Client: My target is an ANTAR domain-containing protein from Actinomycetes, possibly just one domain of it, with this sequence: MGTSSELNGVLSERHVIAIAVGMLMQRCKLRRIDATRRLTQVATVSKVSMFDAASLLIDTHPRPLRPEYN

The starting design is a nanobody: QLQLQESGPGLVKPSETLSLTCTVSGGSVSDRRYYWGWIRQPPGKGLEWIGHIYLGDRTSYNPSLENRVTISVDTSKNQFSLKLSSVTAADTAVYYCARGELDFERGSGSTYRGQGTLVTVSS

How does it sit on the target?

Consultant: It uses mainly CDR2 and CDR3 to cover a largely helical surface. Every structure and outcome I describe comes from computational prediction, not measurement. Numbering runs sequentially along each chain, with no antibody scheme.

In CDR3, L102 and F104 lie on a hydrophobic patch formed by the target's L24, L39, V42, A53, L56 and L57. The loop's backbone hydrogen-bonds to target R38 and Q41, and E105 pairs with target R27. In CDR2, Y54 and R58 hydrogen-bond to target D52 and S55, respectively. Y35 of CDR1 reaches target S46 and V48. This design is our first reference.

Client: What does G109->V do in the nanobody's CDR3?

Consultant: It is predicted to improve binding and becomes the reference. Glycine hardly reaches target V45 and S46, whereas valine rests against both, probably covering surface that was left open. Other contacts appear too, including a hydrogen bond from binder S60 to the backbone of target K47.

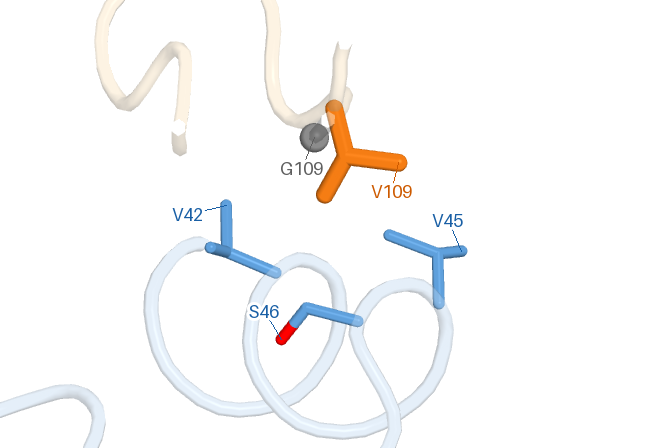
G109->V beside target V42, V45 and S46, with the old side chain gray, the new one orange and target residues blue. Here and below, any dashes link polar atoms that lie close in one sampled model; only those that persist from model to model count as bonds in the text.

Client: How about L102->V + F104->N in the same loop?

Consultant: The pair is predicted to impair binding severely, so the reference stays. No reliable pose emerges from which to read new contacts. Shortening one hydrophobic side chain and making the other polar plausibly weakens the hold on the patch around target V42, but their effects can't be separated.

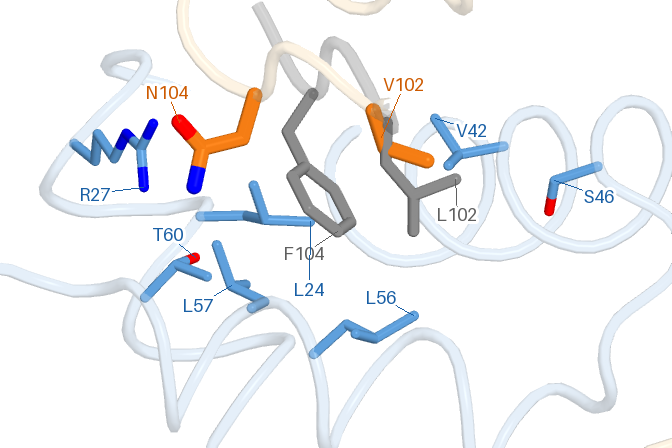
L102->V + F104->N laid onto the reference pose, with target L24, R27, V42, S46, L56, L57 and T60.

Client: And Y54->L + L55->V in CDR2?

Consultant: Predicted binding is about the same, and the pair is not kept. Leucine at 54 still touches target D52 and L56 but cannot make tyrosine's hydrogen bond. Valine at 55 loses touch with target S55, L56 and D59. Binder Y35 picks up target V48 and L56, which may compensate.

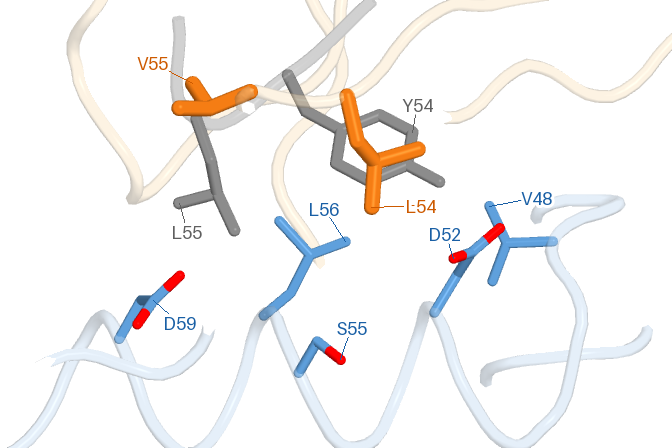
Y54->L + L55->V with target V48, D52, S55, L56 and D59.

Client: What happens with L102->F on its own?

Consultant: That is computed to be unfavorable, so leucine remains. The ring keeps leucine's contacts with target V42, A53 and L56 and adds S46 and V48. Touching more residues need not mean fitting better, and the ring may be too bulky here.

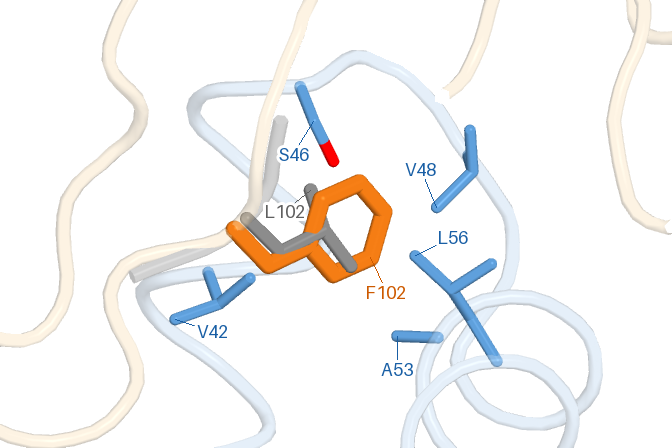
L102->F among target V42, S46, V48, A53 and L56.

Client: What about R58->T in CDR2?

Consultant: It is predicted to impair binding greatly and is set aside. Arginine lies against target F51 and hydrogen-bonds to S55, while the short threonine only touches D52. Binder Y54 and H52 also lose hydrogen bonds, suggesting that arginine helps seat the whole loop.

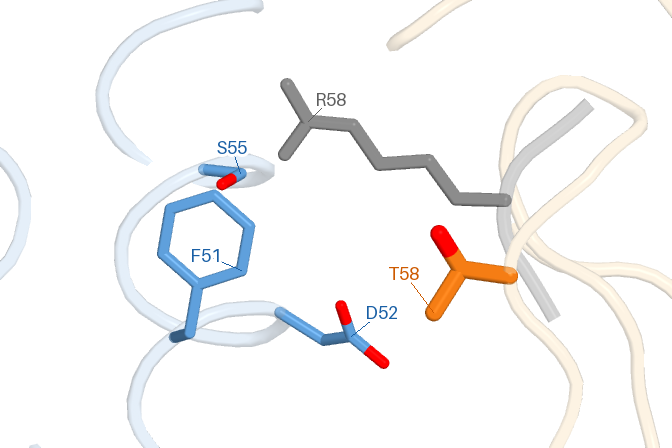
R58->T near target F51, D52 and S55.

Client: How does V109->Q compare?

Consultant: It is computed to be neutral, and valine stays. Glutamine gives up packing against target S46, but still touches V45 and hydrogen-bonds to its backbone. The position apparently accepts a polar side chain that maintains contact with that helix.

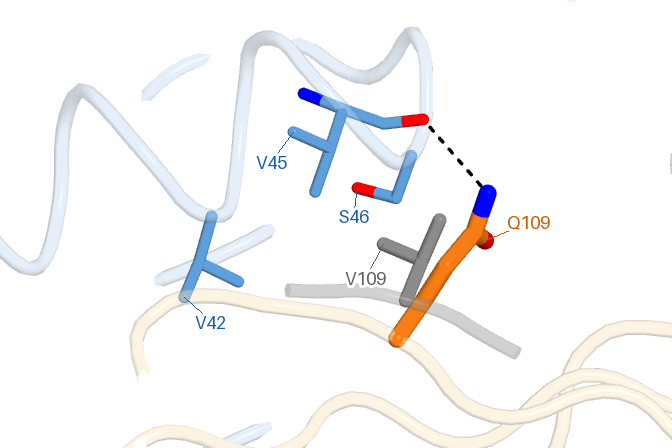
V109->Q beside target V42, V45 and S46.

Client: What comes of the trial with Y35->W + R58->K, across CDR1 and CDR2?

Consultant: Together they are predicted to impair binding, and neither is kept. Tryptophan only grazes target S46, where tyrosine rests against it. Lysine forms a salt bridge with target D52 but lacks arginine's contacts with F51 and S55. Positive charge alone may be insufficient at 58, though either substitution could be responsible.

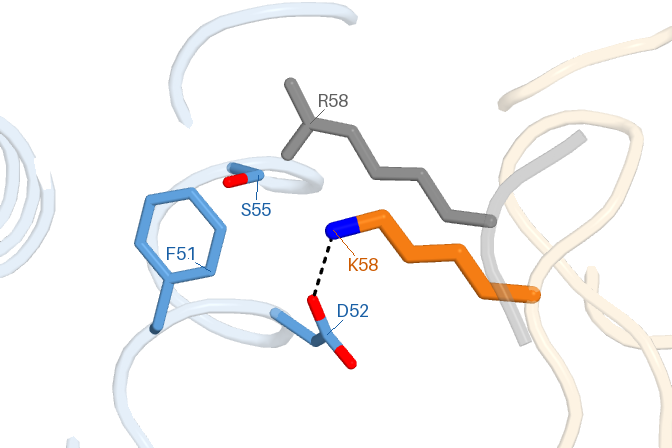
R58->K, from this pair, with target F51, D52 and S55.

Client: And Y54->H?

Consultant: Predicted binding is essentially unchanged, so tyrosine stays. Histidine preserves the packing against target V48 and D52 and the hydrogen bond to D52, although it misses L56. A smaller polar ring seems able to do much the same job.

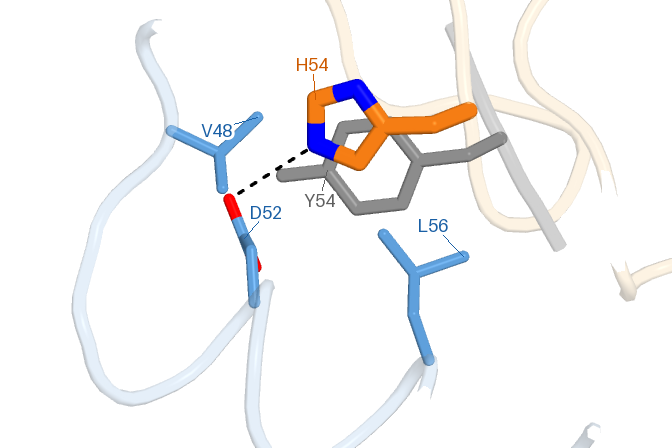
Y54->H with target V48, D52 and L56.

Client: What does F104->M do?

Consultant: It is computed to be unfavorable and is dropped. Methionine retains the backbone hydrogen bond to target R38 and touches L24, V42 and L57, but loses L39. A flexible chain probably fills this hydrophobic patch less well than a broad, rigid ring.

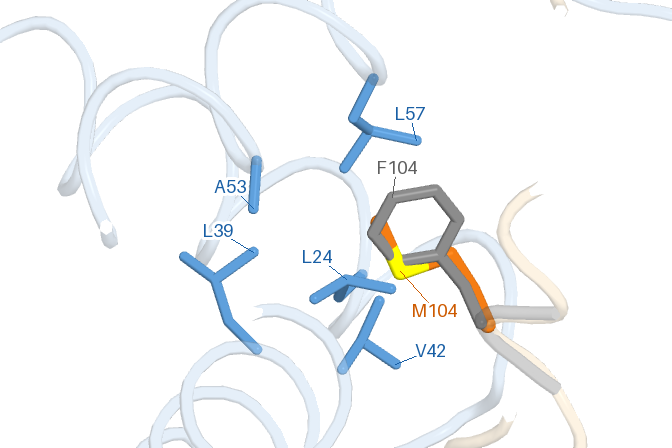
F104->M among target L24, L39, V42, A53 and L57.

Client: How does L102->I fare?

Consultant: This substitution is predicted to improve binding and joins the reference. Isoleucine keeps target V42 and trades A53 and L56 for S46. The contacts alone don't explain the gain. Since size is unchanged, branching nearer the backbone may suit this spot.

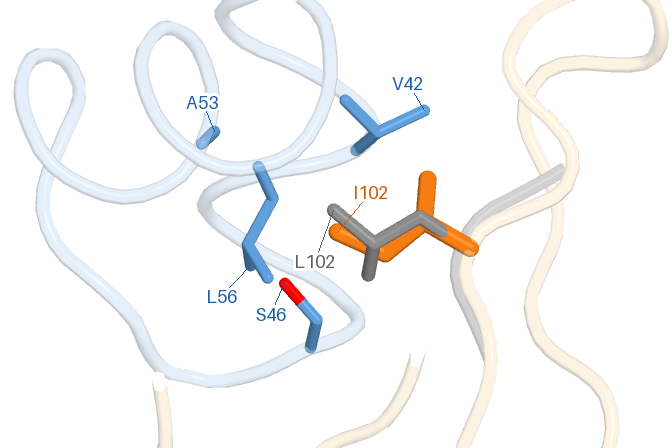
L102->I with target V42, S46, A53 and L56.

Client: And V109->Y?

Consultant: It is computed to be favorable, and Y109 is carried forward. Like valine, tyrosine lies against target V45 and S46, perhaps covering them more fully with its ring. Part of the gain may be indirect, since binder Y35 adds a hydrogen bond to target S46 and contacts with V48 and L56.

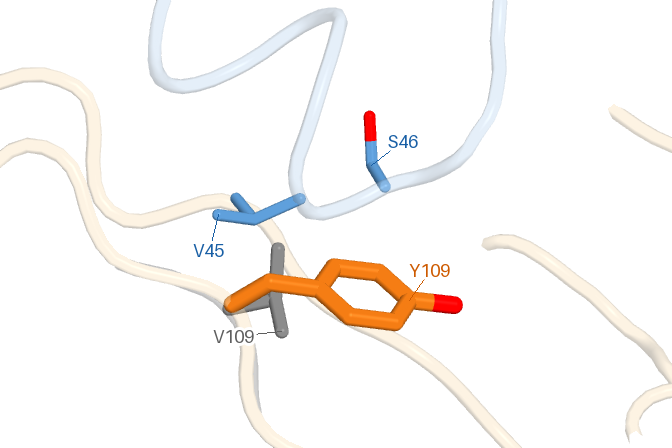
V109->Y beside target V45 and S46.

Client: What about Y35->T + E105->D, in CDR1 and CDR3?

Consultant: The combination is predicted to improve binding and becomes the reference. By this stage E105 lies against target C28 without its initial salt bridge to R27. The shorter aspartate makes that bridge and keeps the backbone hydrogen bond to target R38.

Threonine gives up tyrosine's contacts with target S46, V48 and L56, while binder H52 gains packing against target K47 and a hydrogen bond to its backbone. Better charge pairing or more room for CDR2 could explain the result, but neither substitution can take the credit alone.

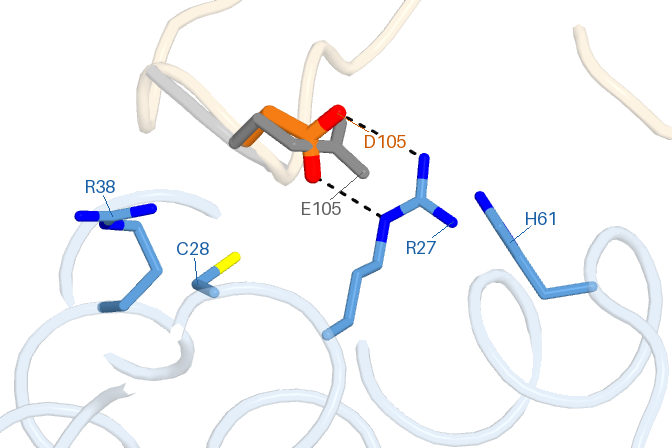
E105->D, from this pair, with target R27, C28, R38 and H61.

Client: What is the effect of G107->L in CDR3?

Consultant: It is computed to be strongly unfavorable, so glycine remains. Leucine touches target R38 and V42, but glycine's backbone hydrogen bond to Q41 disappears, as do those from binder F104 and D105 to target R38. The loop likely needs glycine's small size or flexibility to bring its backbone against the helix.

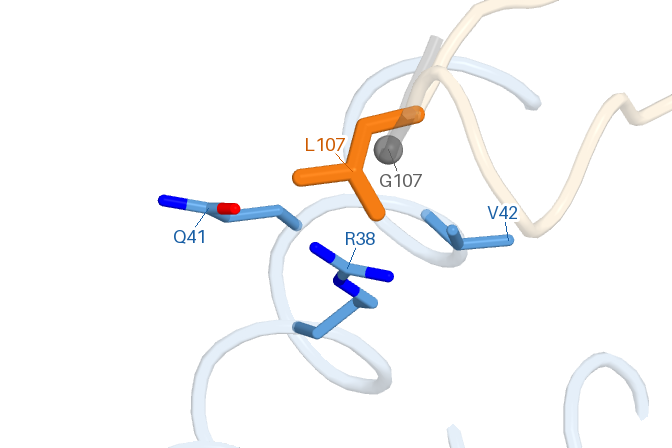
G107->L near target R38, Q41 and V42.

Client: And next door, R106->S?

Consultant: That makes no appreciable difference to predicted binding, and the reference keeps arginine. Both side chains merely brush target R38 and Q41, which probably explains why losing length and charge matters so little.

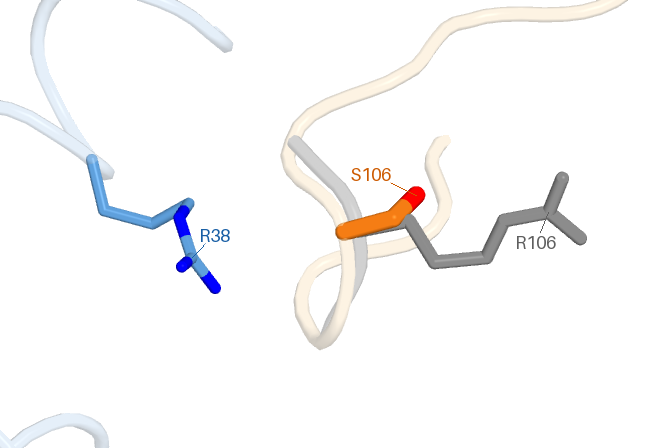
R106->S beside target R38.

Client: How does S60->Y in CDR2 turn out?

Consultant: It is predicted to impair binding and is not adopted. Serine hydrogen-bonds to the backbone of target K47. Tyrosine instead lies against K47 and V48 and hydrogen-bonds to target S49 and D52. Meanwhile binder Y54 loses its bond to D52, and binder R32 leaves target D59, so the new contacts may come at the expense of existing ones.

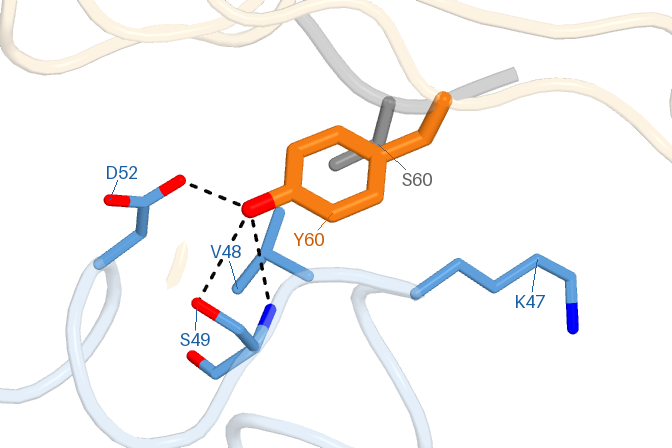
S60->Y with target K47, V48, S49 and D52.

Client: What about D103->F in CDR3?

Consultant: It is computed to be highly unfavorable, with no dependable pose, and aspartate stays. D103 has only a marginal contact with target V42, so the contacts don't account for this. It may support the loop shape that presents its neighbors I102 and F104.

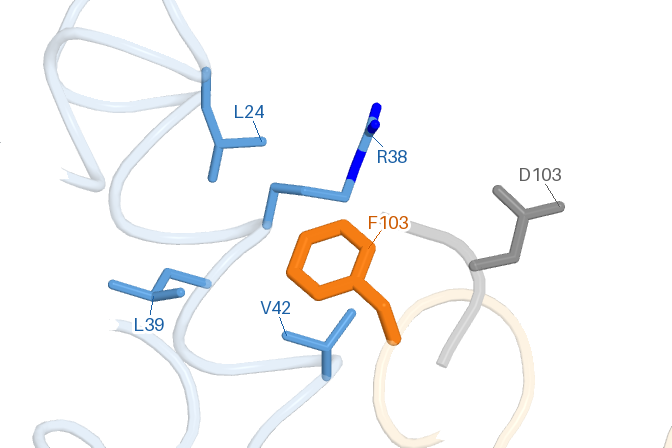
D103->F laid onto the reference pose, with target L24, R38, L39 and V42.

Client: And I102->W?

Consultant: Tryptophan is predicted to impair binding, leaving isoleucine in place. It keeps target V42 and S46, adding contact with L56 and a hydrogen bond to S46, but binder H52 loses its hold on target K47. As with phenylalanine, extra bulk seems a poor fit here.

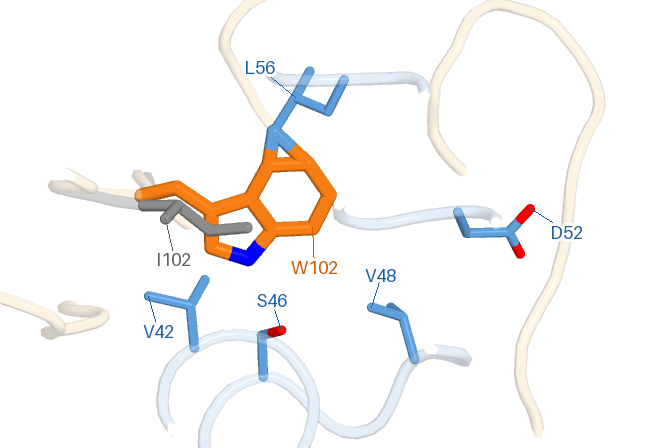
I102->W among target V42, S46, V48, D52 and L56.

Client: What does Y54->R do?

Consultant: It is computed to be very unfavorable and is not kept. Tyrosine packs against target V48 and D52 and hydrogen-bonds to D52. Arginine, despite its complementary charge, bonds only to that residue's backbone and touches target L56. Binder L55 also loses target S55, L56 and D59. Since histidine and, in a pair, leucine are tolerated, the long charged chain may be what unsettles the loop.

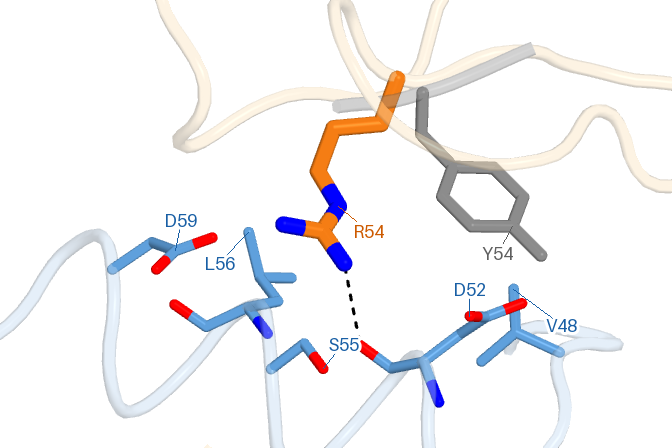
Y54->R with target V48, D52, S55, L56 and D59.

Client: Which design ranks highest overall?

Consultant: The one carrying Y35->T + L102->I + E105->D + G109->Y. It is predicted to bind far better than the start, with a confidently modelled interface. Its sequence is: QLQLQESGPGLVKPSETLSLTCTVSGGSVSDRRYTWGWIRQPPGKGLEWIGHIYLGDRTSYNPSLENRVTISVDTSKNQFSLKLSSVTAADTAVYYCARGEIDFDRGSYSTYRGQGTLVTVSS

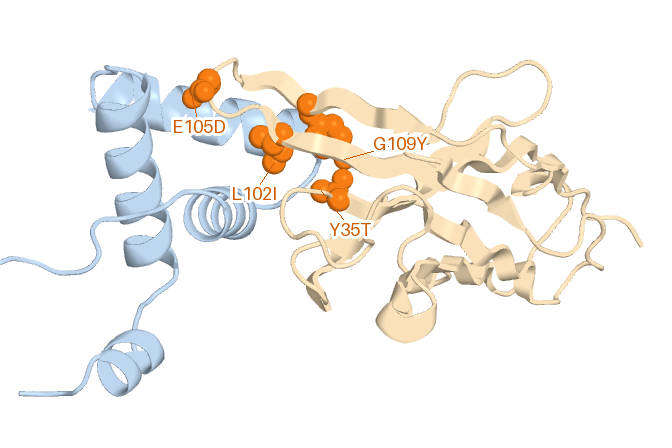
The whole final complex, with the target pale blue, the binder pale orange and side chains that differ from the start as orange spheres.

Client: So what does this target want from a binder?

Consultant: The predictions favor a CDR3 that lays well-fitted hydrophobic side chains along the target's helices. That means isoleucine at 102 against target V42 and S46, phenylalanine at 104 against V42, L56 and L57, and tyrosine at 109 over V45 and S46. They also favor glycine at 107, with the loop's backbone bonded to target R38 and Q41. Aspartate at 105, facing target R27, is favored in combination with threonine at 35.

In CDR2, they favor arginine at 58 to span target F51, D52 and S55, tyrosine or histidine at 54 beside D52, and a small serine at 60, which joins binder H52 in bonding to the backbone of target K47. Position 106 in CDR3 appears more forgiving.

They argue against large rings at 102, methionine at 104, bulk at 60 or 107, arginine at 54, threonine at 58 and phenylalanine at 103. Added contacts are not expected to help if they cost the hydrogen bonds that hold these two loops against the target.